Biochemist: The target is BPUM_0095, an RNA-binding protein from Bacillus pumilus. Its sequence is: MSYDKVSQAQSIIIGTKQTVKALKRDSVKEIVVAKDADPALTASVTKLAQEKGVDILVVDSMKKLGKACGIEVGAAAVAIML

The starting binder is an antibody Fv: VH: QVQLQESGPGLVKPSETLSLTCTVSGFSISSYTLHWVRQAPGKGLEWLGVIWNIGTPKYNTPFTSRLTISVDTSKNQFSLKLSSVTAADTAVYYCARSFYRVLDHWGQGTLVTVSS VL: EIVLTQSPDFQSVTPKEKVTITCRASQSVKKLLHWYQQKPDQSPKLLIKHASTLESGIPSRFSGSGSGTDFTLTINSLEAEDAATYYCQQDYRAQQTFGQGTKLEIK

Predicted structure:
Amino acid sequence: MSYDKVSQAQSIIIGTKQTVKALKRDSVKEIVVAKDADPALTASVTKLAQEKGVDILVVDSMKKLGKACGIEVGAAAVAIML
Amino acid sequence: QVQLQESGPGLVKPSETLSLTCTVSGFSISSYTLHWVRQAPGKGLEWLGVIWNIGTPKYNTPFTSRLTISVDTSKNQFSLKLSSVTAADTAVYYCARSFYRVLDHWGQGTLVTVSS
Amino acid sequence: EIVLTQSPDFQSVTPKEKVTITCRASQSVKKLLHWYQQKPDQSPKLLIKHASTLESGIPSRFSGSGSGTDFTLTINSLEAEDAATYYCQQDYRAQQTFGQGTKLEIK
């Protein structure tokens, strides 16, 4: 599983609400969602990404995703920007 | 080495179901978004649909009642079924991988002829 | 549905000429427009992504420009191997579309 897409990305947005905003502005090329996140929190992000034709990467851990983003807390969703 | 390869019957009778499989190597289909595109002889490219590694597939609007795209992760394959075919469905069928929203790798294509 | 209209449909060109192909979208697709080359009996090949970014391995004589509704593919000094059909494609929404294609032939 490649958390490297996140850690090597030039521009990311962290968090479910911020990812939704970025998707609505059509500025996202891929979202990353953690499998162990609450499905209720990530379902709306995933659905919107599919409606927008954005690629989706699923990773196994909020903790690892947060670390890949350079933060000390977990992340449920991240947007990789255009 | 990223590769995609289409396979299936080259001849299908009208009103029957066209069924194709795309076998991939060099990547896991569970990690990428995958597409089907077709091209009628002498004509342009026509997008058919997309499937993510989660969620439901999306289909080009004229095909929503006839098209099914599915994945088999254990075989590293995804497939296309198009029901109730007519001569208008005669085309070369391509599978393709999406990378950051662009179709960066395509199969070689397989011609399917619909003929009575 | 977002319709992509290419111009011209067909062009007979001389080697070393500069060739310009346009793609016009029925509504804004921002920079989410890509160009593909298809040679006879081959699958399409990605040339330009996100309006203007050259795909790795593609000769620098190819370039892309535009945003919103008007996009251009330019071949600065045409080579014989550039005889092909060129397609634009948008992925602004999940419902993707291709232009009708522009065929280039060598005189």

Where does it sit on the target?

Structural biologist: Over the loop and strand from Gly53 to Val58, and the neighbouring stretch from Arg25 to Glu30. Helix residues such as Lys5, Gln50 and Lys52 also line the site. Target residues have no prefix, while H: and L: mark the antibody's heavy and light chains, each numbered sequentially. All structures and effects on binding here are computed, not measured.

Biochemist: What happens with L:Lys30→Arg, in CDR-L1?

Structural biologist: The lysine hydrogen-bonds to the backbone of Arg25 and rests against Asp26. With arginine, the design is far less likely to bind, by the model. No reliable placement on the target emerges, so contacts cannot explain why, but keeping the positive charge is evidently not enough.

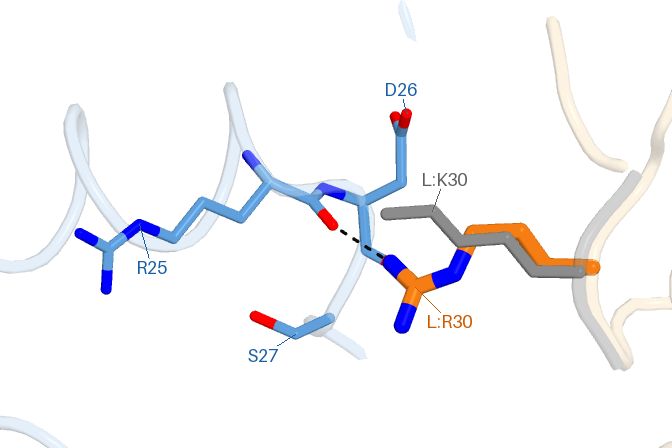
L:Lys30→Arg near Arg25, Asp26 and Ser27, with the old side chain gray, the new one orange and target residues blue. Dashes in these pictures mark polar contacts in a single prediction; the text goes by what most predictions agree on, which may be fewer bonds.

Biochemist: And H:Tyr100→Leu, in CDR-H3?

Structural biologist: The tyrosine lies against Lys29 and Glu30, and its backbone hydrogen-bonds to Asp55. Predicted affinity falls sharply. The model cannot settle on a bound arrangement, so it is only a guess that branched, nonpolar leucine suits these charged neighbours poorly.

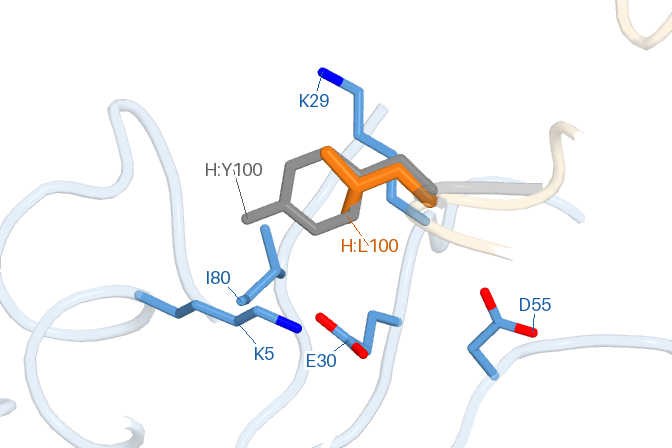
H:Tyr100→Leu, with Lys29, Glu30 and Asp55.

Biochemist: What about L:Asp91→Asn, in CDR-L3?

Structural biologist: The aspartate only grazes Lys52. This mutation is predicted to strengthen binding greatly, and the variant becomes the current lead. Asparagine just brushes Lys52 and Gly53, while H:Arg101 gains a hydrogen bond to the Gly53 backbone and H:Trp52 loses its packing there. Removing a negative charge near the target's backbone carbonyls may matter more than any direct contact.

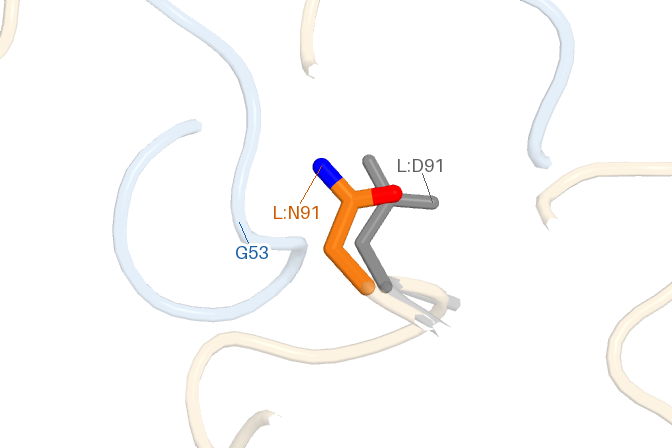
L:Asp91→Asn beside Gly53.

Biochemist: On that lead, how does H:Tyr100→Ser fare?

Structural biologist: Here the tyrosine touches Lys29, Glu30 and Ile80, with its backbone bonded to Asp55. The variant is expected to be a much weaker binder. Serine keeps the Lys29 and Asp55 contacts and hydrogen-bonds to Glu30, but packing against Glu30 and Ile80 goes. H:Arg101 also loses its Gly53 bond, and L:Arg93 its contact with Lys52. In this background, the new bonds apparently cannot cover those losses.

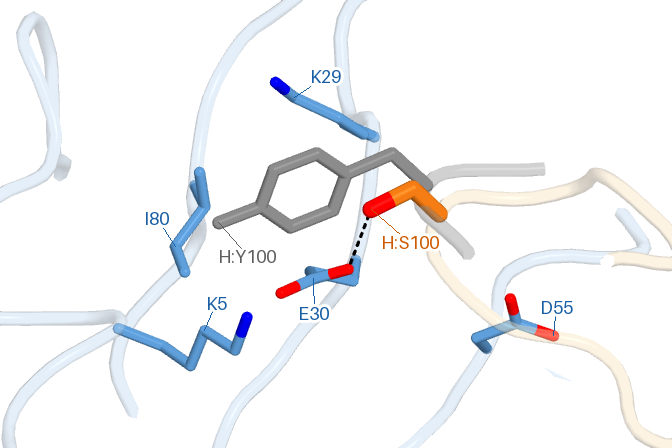
H:Tyr100→Ser, with Lys29, Glu30, Asp55 and Ile80.

Biochemist: What does H:Asn53→Pro do in CDR-H2?

Structural biologist: The asparagine makes only glancing contact with Ile56, Leu57 and Val58. Predicted affinity rises, making this the current lead. Proline packs against Ile56 and Val58, H:Ser31 gains hydrogen bonds to the Val58 backbone, and H:Tyr32 meets Leu57, though the H:Arg101 bond to Gly53 goes. The rigid, nonpolar ring probably suits this hydrophobic strand and helps seat CDR-H1 alongside it.

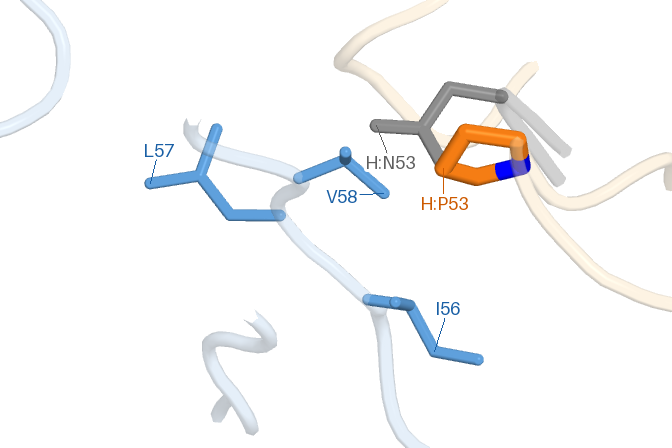
H:Asn53→Pro beside Ile56, Leu57 and Val58.

Biochemist: Does L:Ala94→Gly change anything?

Structural biologist: This CDR-L3 alanine skims the stretch from Gln50 to Gly53. Predicted binding is about the same, so the lead stays. Glycine is similarly peripheral. Elsewhere H:Trp52 regains Gly53 and H:Lys58 bonds to the Glu51 backbone, without evident net benefit.

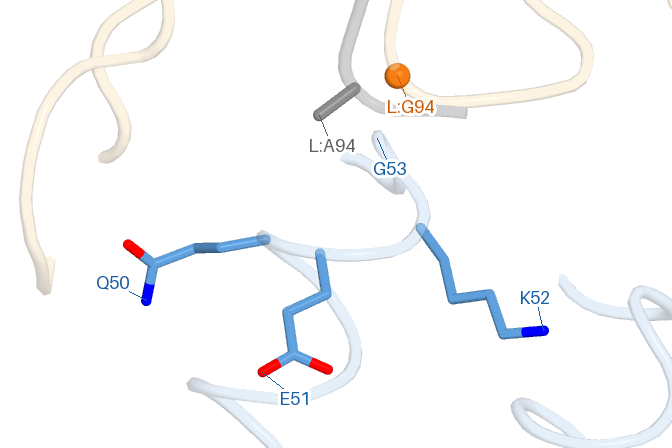
L:Ala94→Gly, with Gln50, Glu51, Lys52 and Gly53.

Biochemist: How about H:Ser98→Thr, in CDR-H3?

Structural biologist: The serine hydrogen-bonds to Asp55. Threonine is predicted to weaken binding severely. It keeps that bond, and H:Tyr100 gains packing against Lys5, but H:Thr33 loses its packing against Asp55, H:Thr56 its bond to Gln50, and H:Phe99 its contact with Glu30. The extra methyl group may crowd a tight spot and shift the surrounding loops.

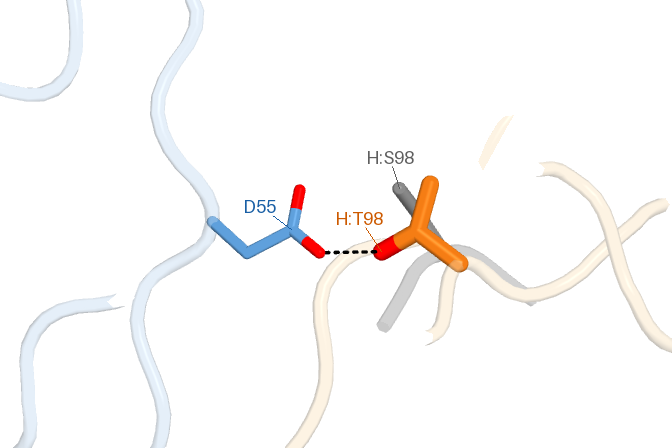
H:Ser98→Thr next to Asp55.

Biochemist: And H:Ser31→Asp, in CDR-H1?

Structural biologist: That serine hydrogen-bonds to the Val58 backbone. The variant is about as likely to bind, by the model, and is not kept. Aspartate bonds to Ser2 instead. Some packing against Thr46, Leu57 and Val58 is lost, while H:Thr56 settles against Gln50. The exchange seems to balance, suggesting the Val58 bonds are replaceable.

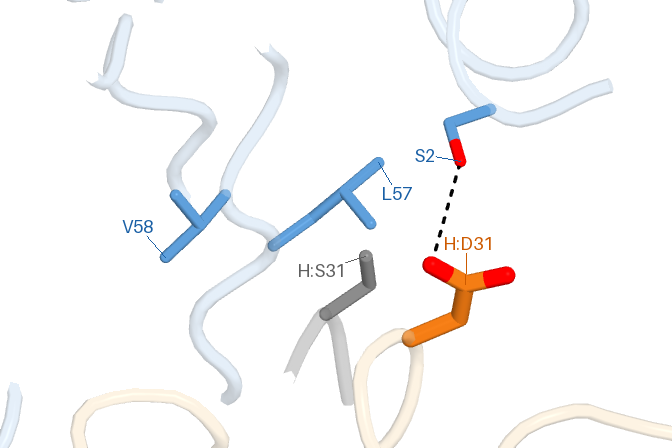
H:Ser31→Asp, with Ser2, Leu57 and Val58.

Biochemist: What if H:Tyr32→Phe and H:Pro53→Arg come together?

Structural biologist: The tyrosine rests on Leu57, and the proline on Ile56 and Val58. Predicted affinity falls steeply. Phenylalanine merely brushes Lys5, arginine keeps only Val58, and the H:Ser31 bonds to Val58 disappear, as does H:Phe99 packing against Glu30. The fit along the strand probably loosens, though neither mutation can be blamed alone.

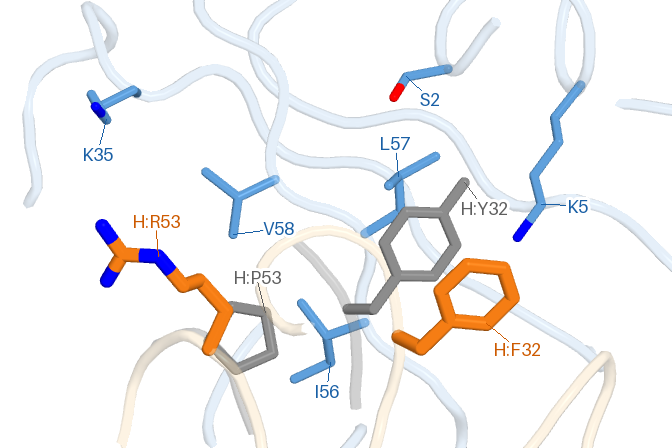
H:Tyr32→Phe and H:Pro53→Arg, with Lys5, Ile56, Leu57 and Val58.

Biochemist: What about pairing H:Tyr100→Ser with L:Asn91→Ser?

Structural biologist: In the current lead, the tyrosine contacts Lys29, Glu30 and Ile80 and hydrogen-bonds to the Lys5 backbone, while its own backbone bonds to Glu30 and Asp55. The asparagine grazes Lys52 and Gly53. This variant is expected to be a stronger binder, and both mutations are carried forward.

H:Ser100 keeps the Lys29 packing and the bonds to Glu30 and Asp55, and L:Ser91 just reaches Gly53. H:Tyr32 gains Lys5 and H:Trp52 gains Gly53. L:Arg93 no longer sits near the like charge of Lys52, although H:Arg97 now approaches Lys5, and CDR-L3 loses its hydrogen bond and salt bridge to Asp26. The smaller side chains may let the loops reseat. Since H:Ser100 alone lowers predicted affinity in an earlier lead, context seems to matter, and the credit belongs to the pair.

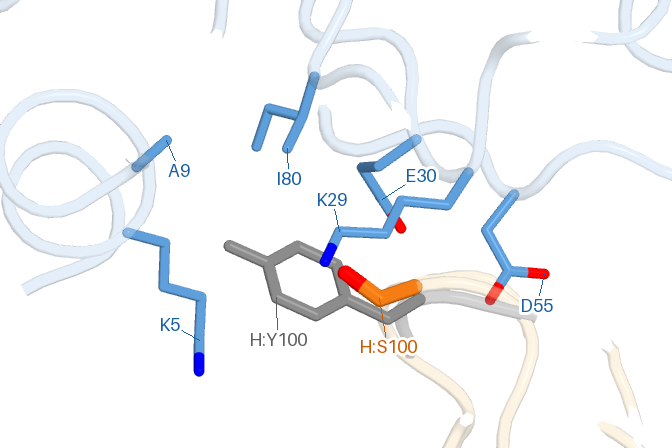
H:Tyr100→Ser, with Lys5, Lys29, Glu30, Asp55 and Ile80.

Biochemist: From there, what does H:Ser100→Asp do?

Structural biologist: The serine touches Lys29 and bonds through its backbone to Glu30 and Asp55. Aspartate makes the design less likely to bind, by the model. It keeps Lys29 and forms a salt bridge with Lys5, but loses those backbone bonds and sits close to negatively charged Glu30. Those costs probably outweigh the salt bridge.

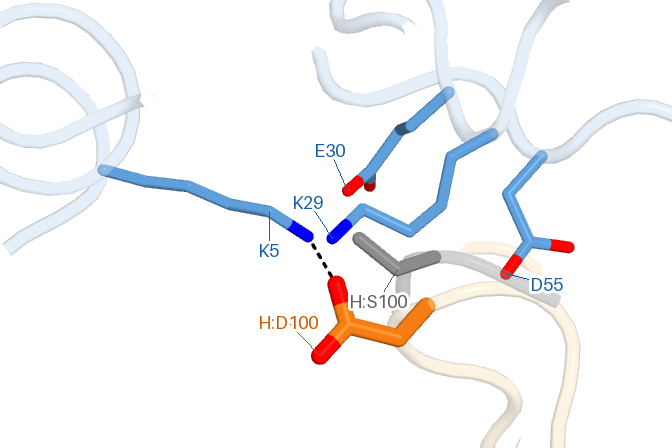
H:Ser100→Asp among Lys5, Lys29, Glu30 and Asp55.

Biochemist: And next door, H:Phe99→Tyr?

Structural biologist: The phenylalanine lies against Lys5 and Glu30, with a backbone bond to Asp55. Predicted affinity falls. Tyrosine keeps Lys5 and Asp55 but loses Glu30, and Lys5 trades its packing with H:Tyr32 for a bond to H:Ser100. The added hydroxyl may nudge the ring out of position.

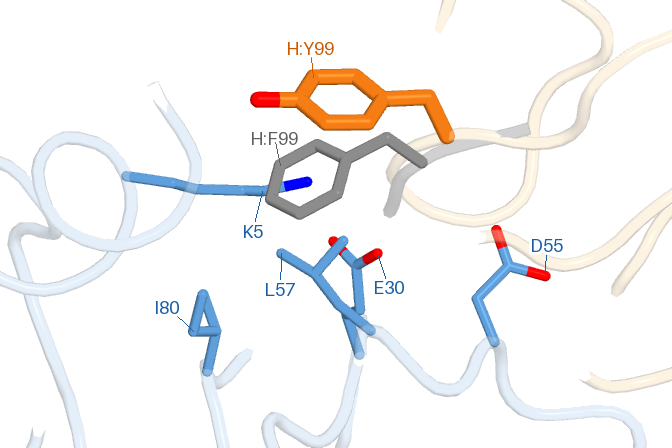
H:Phe99→Tyr, with Lys5, Glu30 and Asp55.

Biochemist: How does H:Pro53→Val fare together with H:Arg101→Val?

Structural biologist: The proline sits on Ile56 and Val58. The arginine, in CDR-H3, hydrogen-bonds to the backbones of Val28 and Lys52, lies along Lys29 and Val54, and bonds through its own backbone to Asp55. The pair is predicted to weaken binding greatly. H:Val53 makes no lasting contact, H:Val101 keeps only Lys29 and Asp55, and H:Ser31 loses Val58. New contacts elsewhere apparently do not compensate, and either mutation could be responsible.

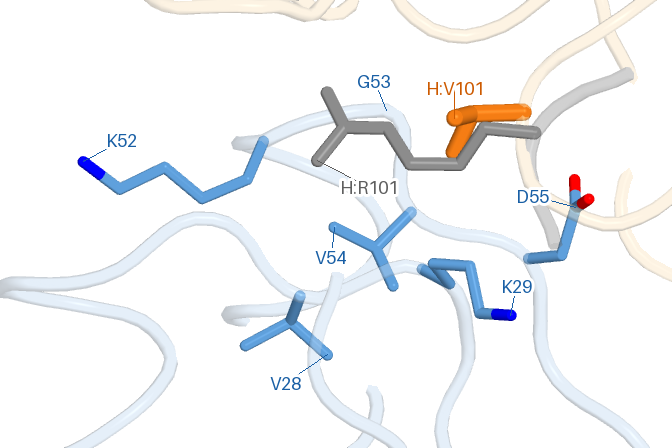
H:Arg101→Val, with Val28, Lys29, Lys52, Val54 and Asp55.

Biochemist: What happens with H:Ser98→Ile?

Structural biologist: The serine still hydrogen-bonds to Asp55 in this lead. A much weaker binder is expected. Isoleucine presses against Asp55 without that bond, and H:Phe99 loses Glu30, as it does with threonine. Both results suggest there is little room for a branched side chain.

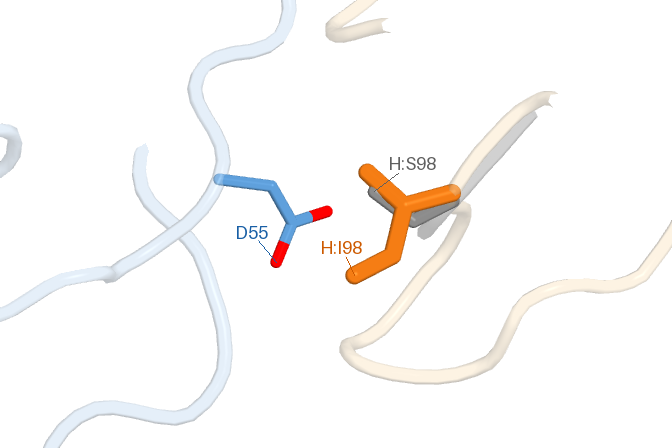
H:Ser98→Ile next to Asp55.

Biochemist: And L:Ala94→Asp?

Structural biologist: The alanine lightly touches Gln50 through Gly53. Predicted affinity holds about level, and the lead is unchanged. Aspartate makes the same faint contacts, so, as with glycine, the position seems too peripheral to matter much.

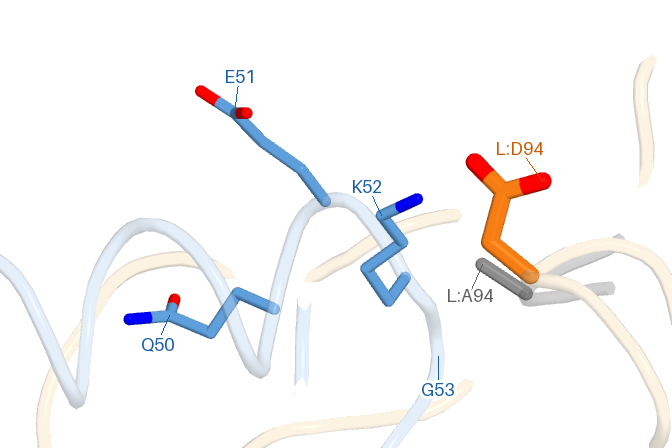
L:Ala94→Asp near Gln50, Glu51, Lys52 and Gly53.

Biochemist: What about L:Tyr92→Phe, in the same loop?

Structural biologist: In the current lead, the tyrosine only skirts Asp26 and Lys52. The model finds binding about equally likely, so tyrosine stays. Phenylalanine rests against Asp26, and the hydroxyl appears dispensable in this background.

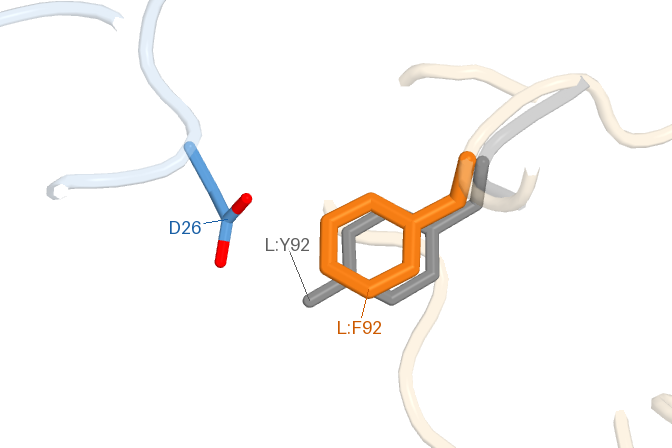
L:Tyr92→Phe beside Asp26.

Biochemist: How does H:Ile54→Val do in CDR-H2?

Structural biologist: The isoleucine contacts Thr46 and Val58, and its backbone bonds to Gln50. Predicted binding is essentially unchanged, and the mutation is not kept. Valine retains Thr46 and Gln50 while swapping Val58 for Ile56, plausibly an even hydrophobic trade.

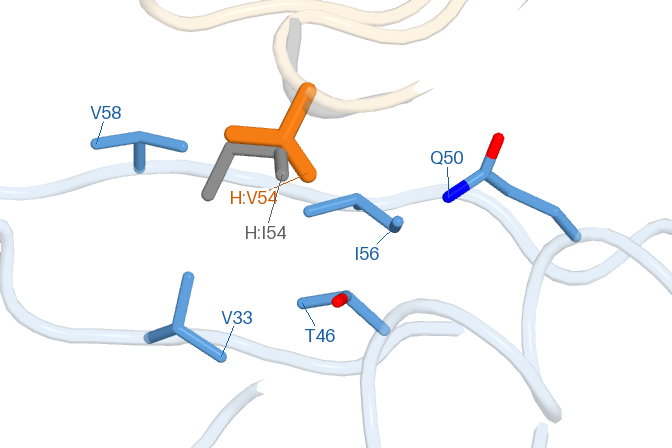
H:Ile54→Val, with Thr46, Gln50, Ile56 and Val58.

Biochemist: And H:Arg101→Ile?

Structural biologist: The arginine bridges the Val28 and Lys52 backbones, besides contacting Lys29, Val54 and Asp55. Predicted affinity falls a long way. Isoleucine packs against Lys29, Val54 and Asp55 and keeps the backbone bond to Asp55, but the bridge is gone, and L:Lys30 loses its bond to the Asp26 backbone. Packing apparently cannot replace arginine's reach and hydrogen-bond donors.

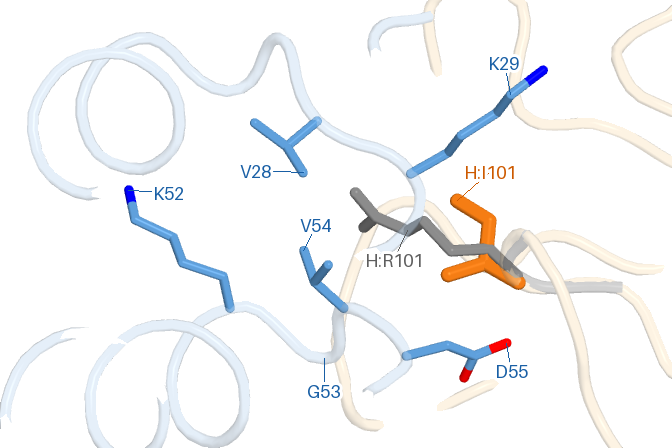
H:Arg101→Ile, with Val28, Lys29, Lys52, Val54 and Asp55.

Biochemist: Which design comes out best overall?

Structural biologist: The one carrying H:Asn53→Pro, H:Tyr100→Ser and L:Asp91→Ser, the last by way of asparagine. It is expected to be a much stronger binder than the start, and its interface is predicted with confidence. Its sequence is: VH: QVQLQESGPGLVKPSETLSLTCTVSGFSISSYTLHWVRQAPGKGLEWLGVIWPIGTPKYNTPFTSRLTISVDTSKNQFSLKLSSVTAADTAVYYCARSFSRVLDHWGQGTLVTVSS VL: EIVLTQSPDFQSVTPKEKVTITCRASQSVKKLLHWYQQKPDQSPKLLIKHASTLESGIPSRFSGSGSGTDFTLTINSLEAEDAATYYCQQSYRAQQTFGQGTKLEIK

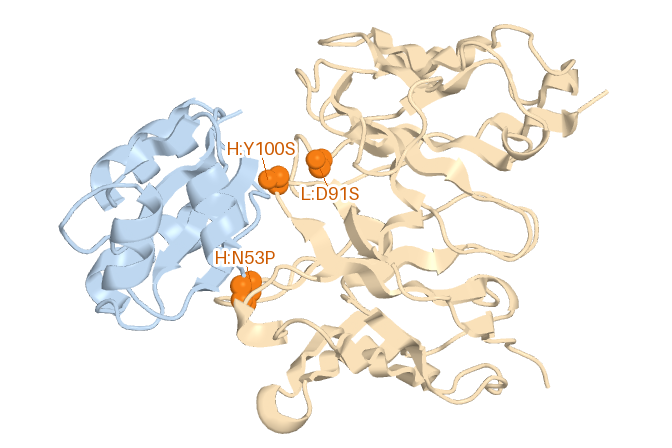
The whole final complex, with the target pale blue, the binder pale orange and side chains that differ from the start as orange spheres.

Biochemist: So what does this target want from a binder?

Structural biologist: The predictions favor a CDR-H3 that surrounds Asp55 with hydrogen bonds, from a small serine at H:98 and the backbone of H:99 to H:101. They prefer phenylalanine at H:99, against Lys5 and Glu30, and arginine at H:101, reaching the Val28 and Lys52 backbones. Alongside, H:Trp52, H:Pro53 and CDR-H1 cover the stretch from Gly53 to Val58, with either isoleucine or valine at H:54. In the light chain, they favor lysine over arginine at L:30 and a small, neutral polar residue at L:91. Serine at H:100 comes out ahead only in the company of L:Ser91 and H:Pro53.

They disfavor branching at H:98, tyrosine at H:99, leucine or aspartate at H:100, and short hydrophobic side chains at H:101. H:31, L:92 and L:94 tolerate the substitutions tried, with little predicted gain or loss.